Side-chain substitutions in a nanobody designed against a TonB C-terminal domain

The target is a TonB C-terminal domain-containing protein from Betaproteobacteria.

Target sequence: MGSPGGSVITESSASGETVDGLRGYRLAIATQARRFKRYPAQAMASGWAGSAEIRIEIDSEGRPRATTVARSSGHESLDRAALTMIEAGALRARLPESLRGKAFAVVLPVVFNLDDE

Starting nanobody, numbered sequentially along the chain: QVQLQESGGGLVQAGGSLRLSCAASGTIRNILRTGWYRQAPGKERELVAGITSGGSTDYADSVKGRFTISRDNAKNTVYLQMNSLKPEDTAVYYCAVVKTDSRRGMALVTYWGQGTQVTVSS

Predicted starting complex, target first:
Amino acid sequence: MGSPGGSVITESSASGETVDGLRGYRLAIATQARRFKRYPAQAMASGWAGSAEIRIEIDSEGRPRATTVARSSGHESLDRAALTMIEAGALRARLPESLRGKAFAVVLPVVFNLDDE
Amino acid sequence: QVQLQESGGGLVQAGGSLRLSCAASGTIRNILRTGWYRQAPGKERELVAGITSGGSTDYADSVKGRFTISRDNAKNTVYLQMNSLKPEDTAVYYCAVVKTDSRRGMALVTYWGQGTQVTVSS
């Protein structure tokens, strides 16, 4: 990889137009990811609910590289579903111009709520 | 690590056909999905077609009915058959493989090929 010091732009480390771009991209991912959200049947049957935070890393060429669980929902099946939906959304989300050429990461919450099912 | 070797790009007349190949090697266990993406100059990258390990496929609306994705598990190779090619299909085509990785907890890692040029002339 050759990236010096692992410097990846995040919402907490960015400023100005780059923060706006990260915020917009997070919303774009969330919008695209909605249709790929799948409540695991066994989790629903077991009454499992919760929230995961999913981190996705985008390289300087605008390509998704890694999707990880930054904070677990407490249930592996919910975490797997969250990873899959965010990865799918990120592959389809439009990259804002302000982020072109930059390596960055965003974190998105994914909420599994039995009341919504 | 996964290494991807793309082939099958080139120059073709409108109405013609090409077959792209994406051969995967290395640590190819736990591949969840393979996809073809394309990027034309001045345009954003778009998903063209994807296939899951279970065989489910999806396609961009612009290529439905013309392009077909398929997989040969014995060769660890995914194909994109492109028929009825149009000048607007001109782009660099990239193969990408999504793989699970559980060594640091739960993760998905994506590997990208270098791309193969497809040029469709009228």
């Amino acid at each position: 990889m050759g990236s010096p010091g692992g410097s990846v732009i995040t919402e907490s480390s960015a400023s100005g137009e780059t923060v706006d771009g990260l915020r917009g991209y997070r919303l774009a991912i969330a919008t695209q990811a909605r249709r790929f959200k799948r409540y695991p049947a066994q989790a629903m049957a077991s009454g499992w609910a919760g929230s995961a935070e999913i981190r996705i890393e985008i390289d300087s060429e605008g390509r998704p590289r890694a999707t990880t669980v930054a904070r677990s929902s407490g249930h592996e099946s919910l975490d797997r579903a969250a990873l899959t939906m965010i990865e799918a959304g990120a592959l389809r989300a439009r990259l804002p111009e302000s982020l072109r050429g930059k390596a960055f990461a965003v974190v998105l919450p994914v909420v599994f709520n039995l009341d919504d099912e | 690590q996964v290494q991807l070797q793309e082939s099958g790009g080139g120059l073709v007349q409108a109405g013609g056909s090409l077959r792209l190949s994406c051969a995967a090697s290395g640590t190819i266990r736990n591949i969840l999905r393979t996809g073809w993406y394309r990027q034309a100059p001045g345009k954003e990258r778009e998903l063209v077609a994807g296939i899951t390990s279970g065989g489910s496929t999806d396609y961009a609306d612009s290529v439905k009915g013309r392009f077909t994705i398929s997989r040969d598990n014995a060769k660890n190779t995914v194909y994109l058959q492109m028929n009825s090619l149009k000048p607007e299909d001109t782009a660099v085509y990239y193969c990408a493989v999504v793989k699970t990785d559980s060594r640091r907890g739960m993760a998905l890692v994506t590997y990208w090929g270098q791309g193969t040029q497809v040029t469709v002339s009228s």

All structures and changes in binding described here are computed from modelled interfaces, and none has been measured.

1. The first variant combines R33→L in CDR1 with L108→H in CDR3. Binder R33 forms a salt bridge with target E87, while L108 lies against target L83 and E87 and makes a backbone hydrogen bond with T67. The pair is predicted to be very harmful, and no reliable binding arrangement emerges. Losing a charge pair and making a hydrophobic contact polar could both contribute. The starting design remains the parent sequence.

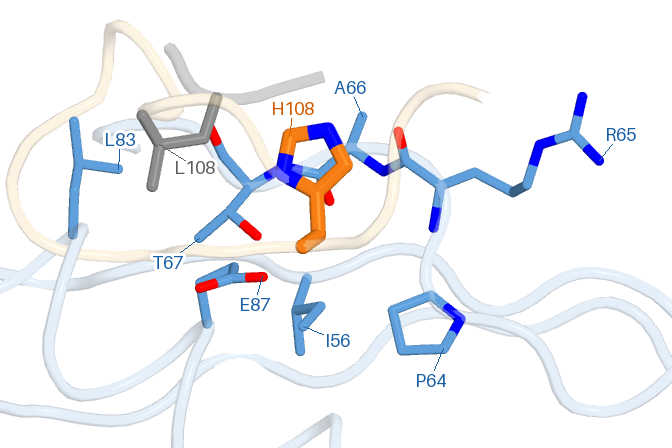
L108→H overlaid near target T67, L83 and E87, with the old side chain gray, the new one orange and target residues blue. The close-ups each come from a single predicted structure, whose polar contacts are dashed; the description keeps to bonds found in a majority of the models.

2. V109→S replaces a CDR3 valine that only grazes target R65 and A66. The substitution is predicted to be harmless but brings no gain, and it is not kept. Serine still brushes R65, and despite some contact shifts elsewhere, this side chain seems to contribute little.

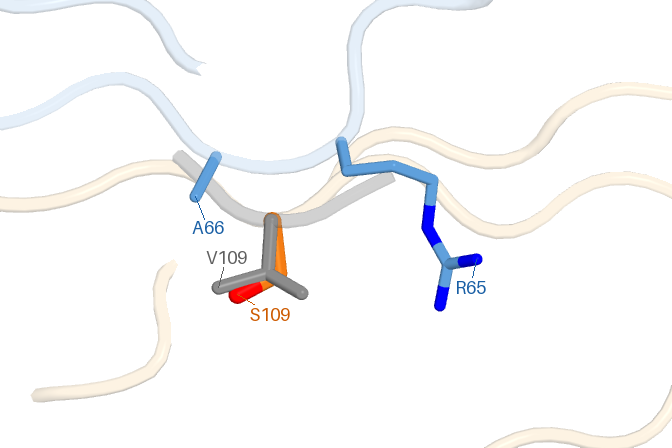
V109→S beside target R65 and A66.

3. In CDR3, M106→Y replaces a methionine that rests on target E76, D79, R80 and L83 and bonds through its backbone to V69. The calculation neither favors nor disfavors the variant, so methionine stays. Tyrosine retains only the E76 contact, and the contacts do not explain why the losses cost so little.

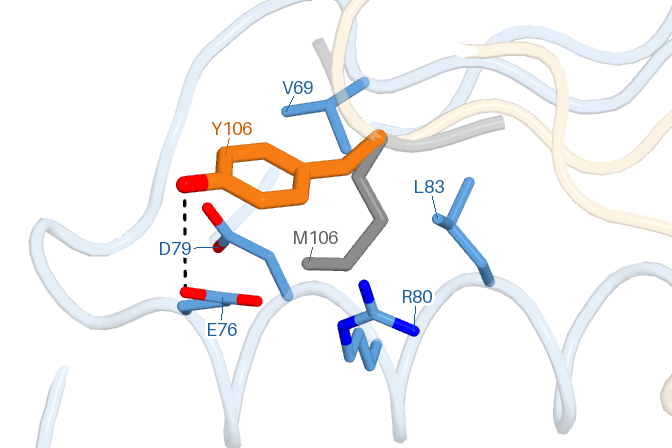
M106→Y among target V69, E76, D79, R80 and L83.

4. R33→W puts an aromatic ring in place of the CDR1 arginine paired with target E87. This variant is favored by the calculation and becomes the parent sequence. Tryptophan lies against target R92, binder D58 gains a salt bridge with target R35, and binder T110 gains a hydrogen bond to E87. The broad ring and these adjustments apparently outweigh the lost charge pair.

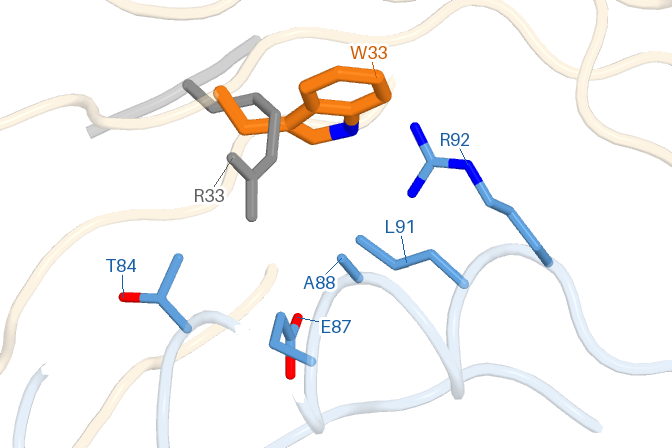
R33→W near target E87, L91 and R92.

5. Binder D58, in CDR2, now forms salt bridges with target R35 and R92, and the next substitution is D58→F. It is predicted to be very harmful. Phenylalanine scarcely reaches R92, and binder W33 and L47 also lose contact with that arginine. A neutral ring is probably a poor replacement for a carboxylate between two positive charges.

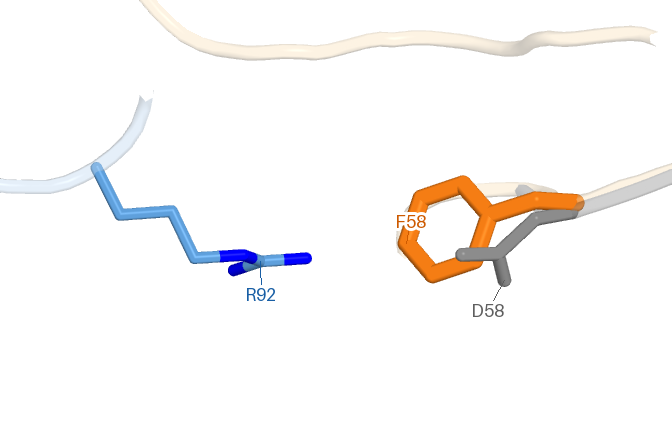
D58→F beside target R92, with the two binders overlaid.

6. L108→T shortens the CDR3 leucine that covers target L83 and E87. The calculation strongly disfavors it. Threonine keeps the backbone bond to target T67 and adds a hydrogen bond to E87, but no longer rests on L83. The new polar bond seems unable to make up for leucine's hydrophobic reach.

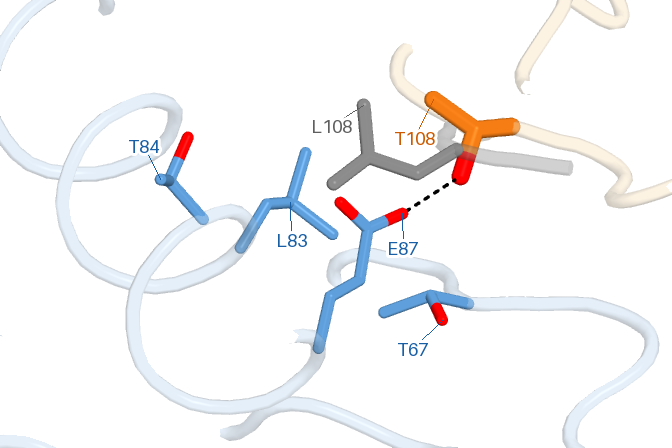
L108→T near target T67, L83 and E87.

7. T110→D changes a CDR3 threonine that contacts target R65, pairs with its backbone and hydrogen-bonds to E87. The predicted harm is large. The nanobody adopts another orientation, leaving the aspartate in faint contact with target L27 and R34. Repulsion from E87 at the original site is a plausible cause.

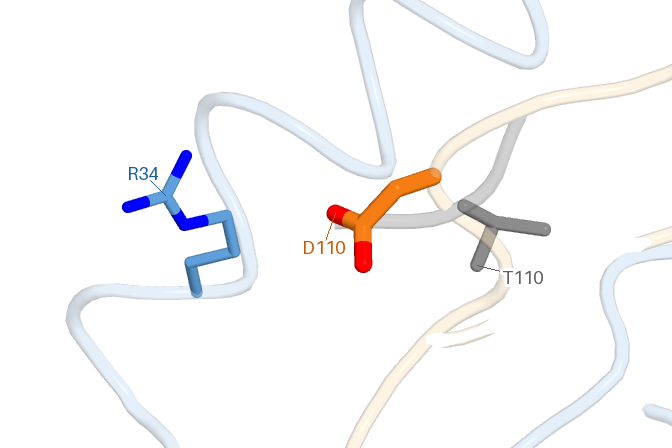
T110→D near target R34, with the two binders overlaid.

8. D58→N and L108→Q are made together, altering the binder's partner for target R35 and R92 and its contact with L83 and E87. The combination is strongly disfavored by the calculation, which finds no dependable placement for the binder. Asparagine lacks the charge and glutamine is polar, but their effects cannot be separated.

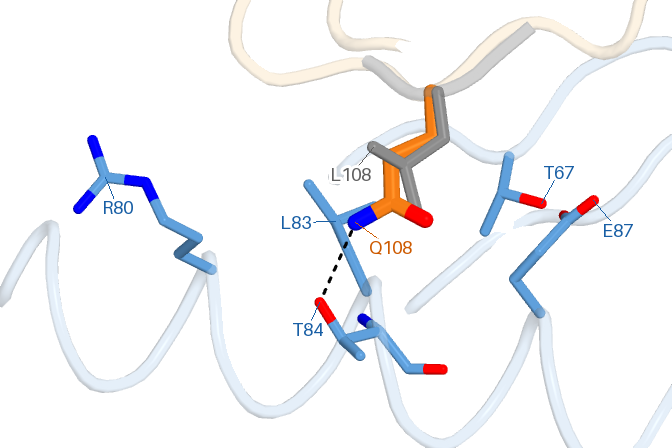
L108→Q near target T67, L83 and E87.

9. V98→Y and T110→Y introduce two rings into CDR3, where V98 touches target E87 and T110 touches R65 and E87. Together they are predicted to be harmful. Binder Y98 reaches target E87 and L91, and Y110 spreads over P64, R65, A66 and E87 and hydrogen-bonds to T67. However, the binder's W33 loses target R92 and its D58 loses R35, suggesting that added bulk unsettles neighboring contacts.

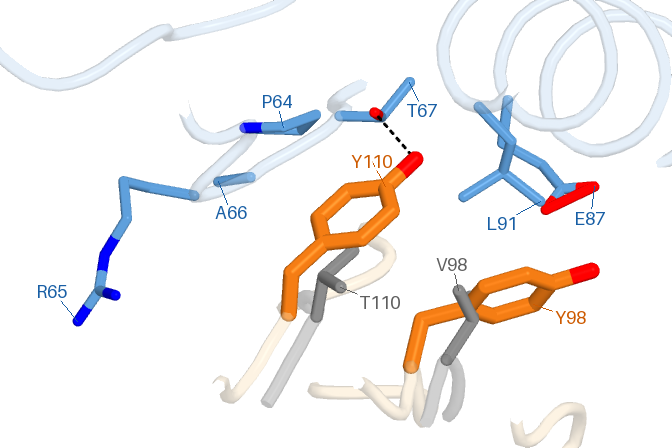
V98→Y and T110→Y near target P64 to T67, E87 and L91.

10. T110→V exchanges the hydroxyl that bonds to target E87 for a methyl group, preserving the side chain's shape. The substitution is predicted to be helpful and joins W33 in the parent sequence. Valine keeps the backbone bond to target R65 and nestles against P64 and R65, although binder W33 loses its R92 contact. A compact, nonpolar branch probably suits this surface better than a hydroxyl.

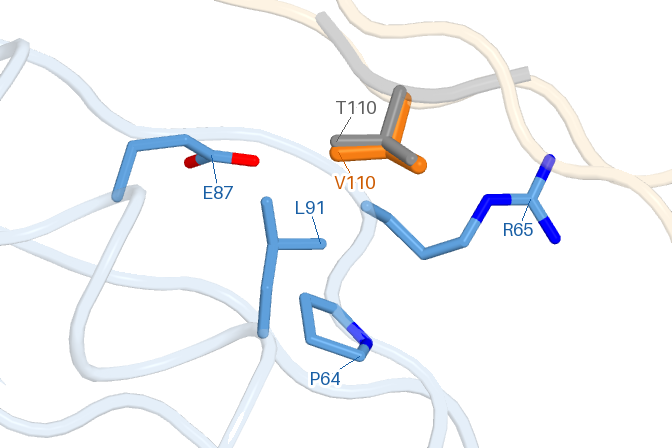
T110→V near target P64, R65, E87 and L91.

11. G105→P and A107→T change two CDR3 residues: the glycine has no persistent target contact, and the alanine just skims target T67, T68 and L83. The calculation favors the pair, and both are carried forward. Binder T107 rests on target T68 and hydrogen-bonds to it, the backbone of binder M106 also bonds to T68, and P105 touches it lightly. Proline may stiffen the loop while threonine secures it, but neither can be credited alone.

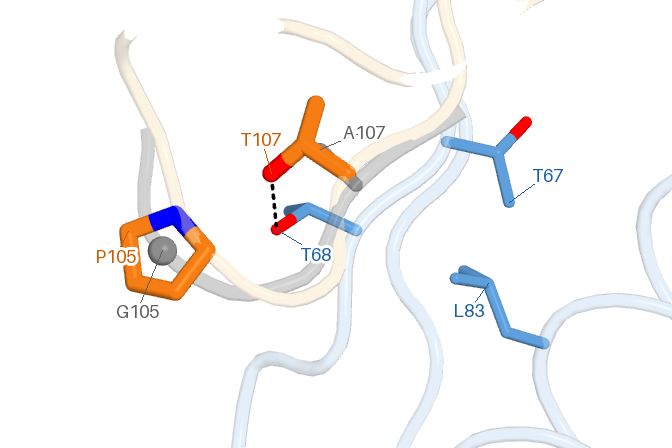
G105→P and A107→T near target T67, T68 and L83.

12. In the parent sequence, CDR3 residue V98 sits against target E87 and L91. V98→H is predicted to be very harmful. Histidine gains a hydrogen bond to E87 but loses L91, as do binder W33 and Y37, and binder D58 parts from target R35. The larger side chain may disturb the fit around L91.

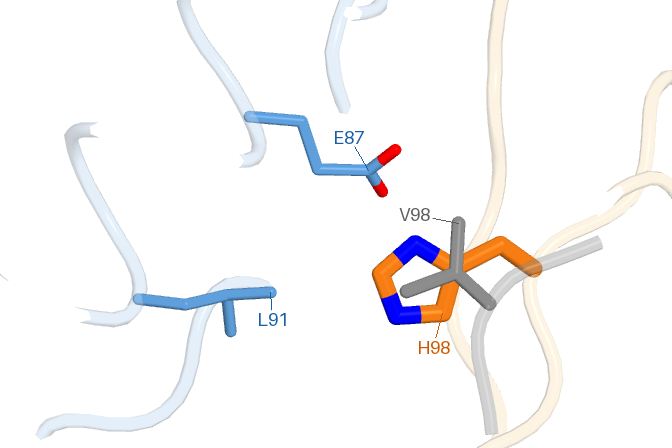
V98→H beside target E87 and L91.

13. T107→N replaces the CDR3 threonine that hydrogen-bonds to target T68. This variant is disfavored by the calculation. Asparagine still touches T68 but loses the hydrogen bond, and binder M106 loses its backbone bonds to target T68 and V69. Threonine's hydroxyl geometry and preference for extended backbones probably matter more than polarity alone.

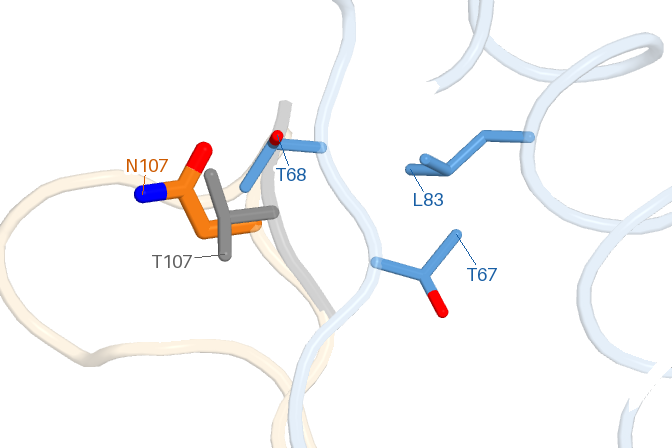
T107→N near target T67, T68 and L83.

14. W33→I removes the CDR1 ring, which in the current parent sequence lies on target L91. A large harmful effect is predicted. Isoleucine makes no lasting target contact, and binder Y37 and V98 also lose their hold on L91. Hydrophobicity alone seems insufficient without tryptophan's reach and breadth.

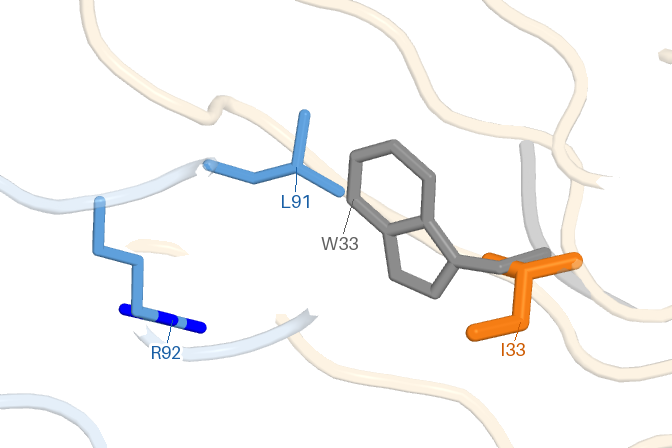
W33→I near target L91 and R92.

15. V98→W greatly enlarges the CDR3 side chain facing target E87 and L91. The calculation strongly disfavors the variant and yields no trustworthy complex. There are no new contacts to interpret, but crowding is a reasonable inference.

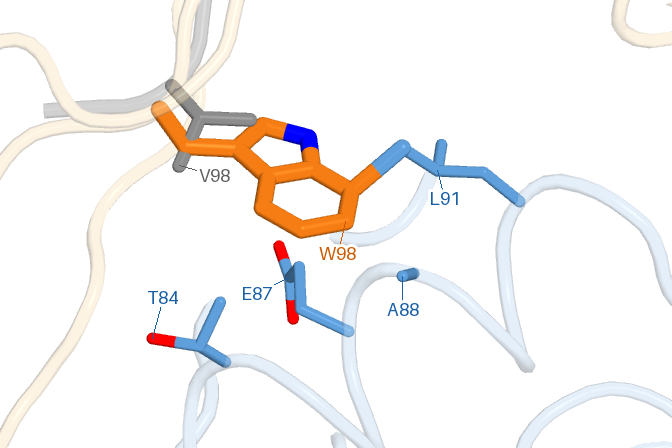
V98→W near target T84, E87, A88 and L91.

16. P105→I and V110→S alter the CDR3 proline that brushes target T68 and the valine that lies on P64 and R65. The pair is predicted to be very harmful. Isoleucine likewise only brushes T68, while serine keeps the R65 backbone bond and bonds to E87 but gives up valine's nonpolar contacts. That loss fits the earlier preference for valine, though a looser loop could share the blame.

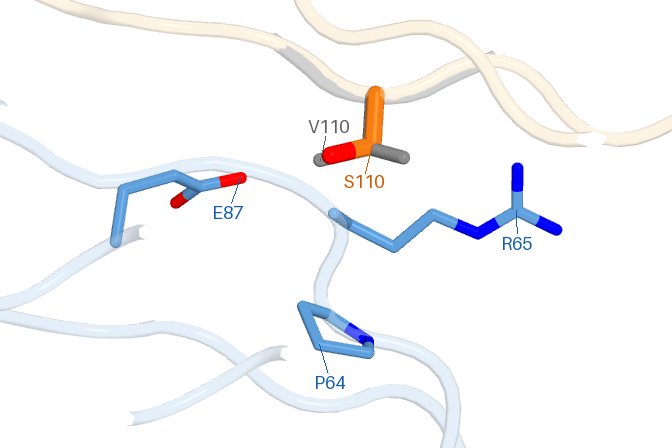
V110→S near target P64, R65 and E87.

17. V98→I adds one carbon to the CDR3 valine that contacts target E87 and L91. It is strongly disfavored by the calculation. Isoleucine touches the same two residues, so the contacts do not explain the result. A tight limit on size is possible, since every replacement tried here is larger than valine.

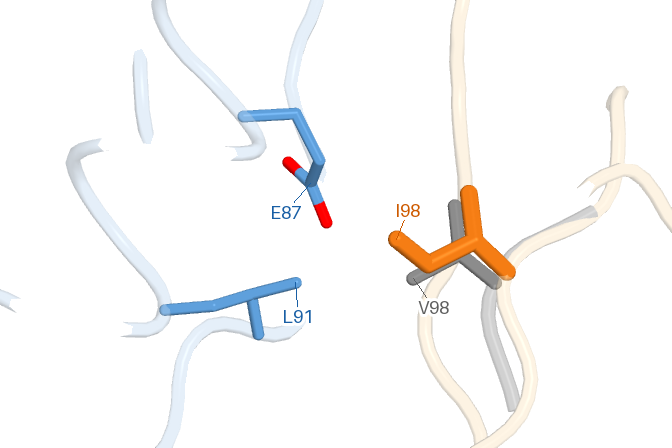
V98→I beside target E87 and L91.

18. D58→A trims away the CDR2 carboxylate that pairs with target R35 and R92. The substitution is predicted to be very harmful. Alanine holds no stable contact, binder W33 and Y37 lose target L91, and binder E44 loses its salt bridge with target R100. Small and large neutral residues both fare poorly here, which points to the charge.

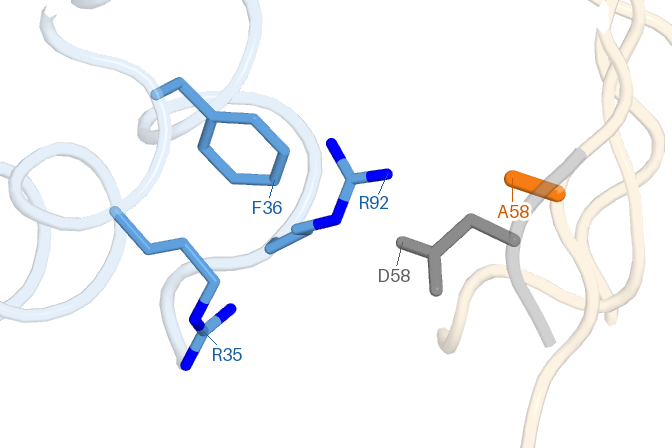
D58→A near target R35, F36 and R92.

The best design is variant 11, which carries R33→W, G105→P, A107→T and T110→V. The calculation strongly favors it over the starting nanobody and models its interface with confidence.

Final sequence: QVQLQESGGGLVQAGGSLRLSCAASGTIRNILWTGWYRQAPGKERELVAGITSGGSTDYADSVKGRFTISRDNAKNTVYLQMNSLKPEDTAVYYCAVVKTDSRRPMTLVVYWGQGTQVTVSS

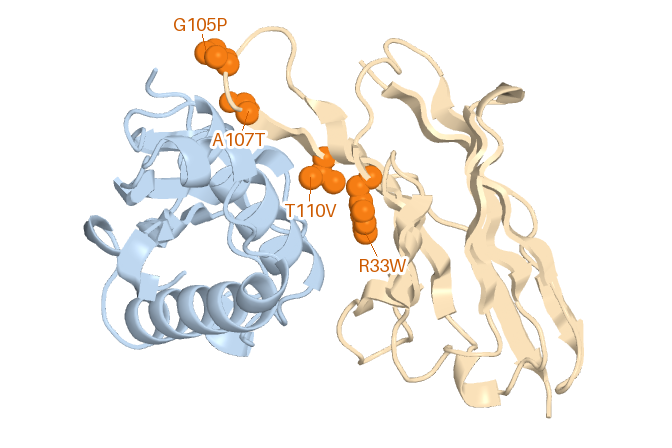
The final complex, with the target pale blue, the binder pale orange and side chains that differ from the start as orange spheres.

The predictions favor a binder whose CDR3 runs along the target strand from R65 to V69, making backbone hydrogen bonds through positions 106, 108 and 110. The preferred side chains are threonine at 107 to bond with target T68, leucine at 108 to cover L83 and E87, and valine at 110 against P64 and R65. Proline at 105 is favored in combination with T107, while 106 tolerates tyrosine and 109 serine.

Around target L91, the predictions favor a broad tryptophan at binder position 33 and a small valine at 98. They also favor a negative charge at 58 to pair with target R35 and R92. Binder framework residues, left unvaried, complete the modelled interface: Y37 meets target L91, E44 meets R100, L47 meets R92, and R45 and W112 lie along E61 to P64.

The changes to avoid, by these predictions, are neutralizing position 58, enlarging 98, putting a smaller aliphatic residue at 33 and placing an acid at 110. Trading nonpolar contact for a hydrogen bond to target E87 is also disfavored wherever it occurs.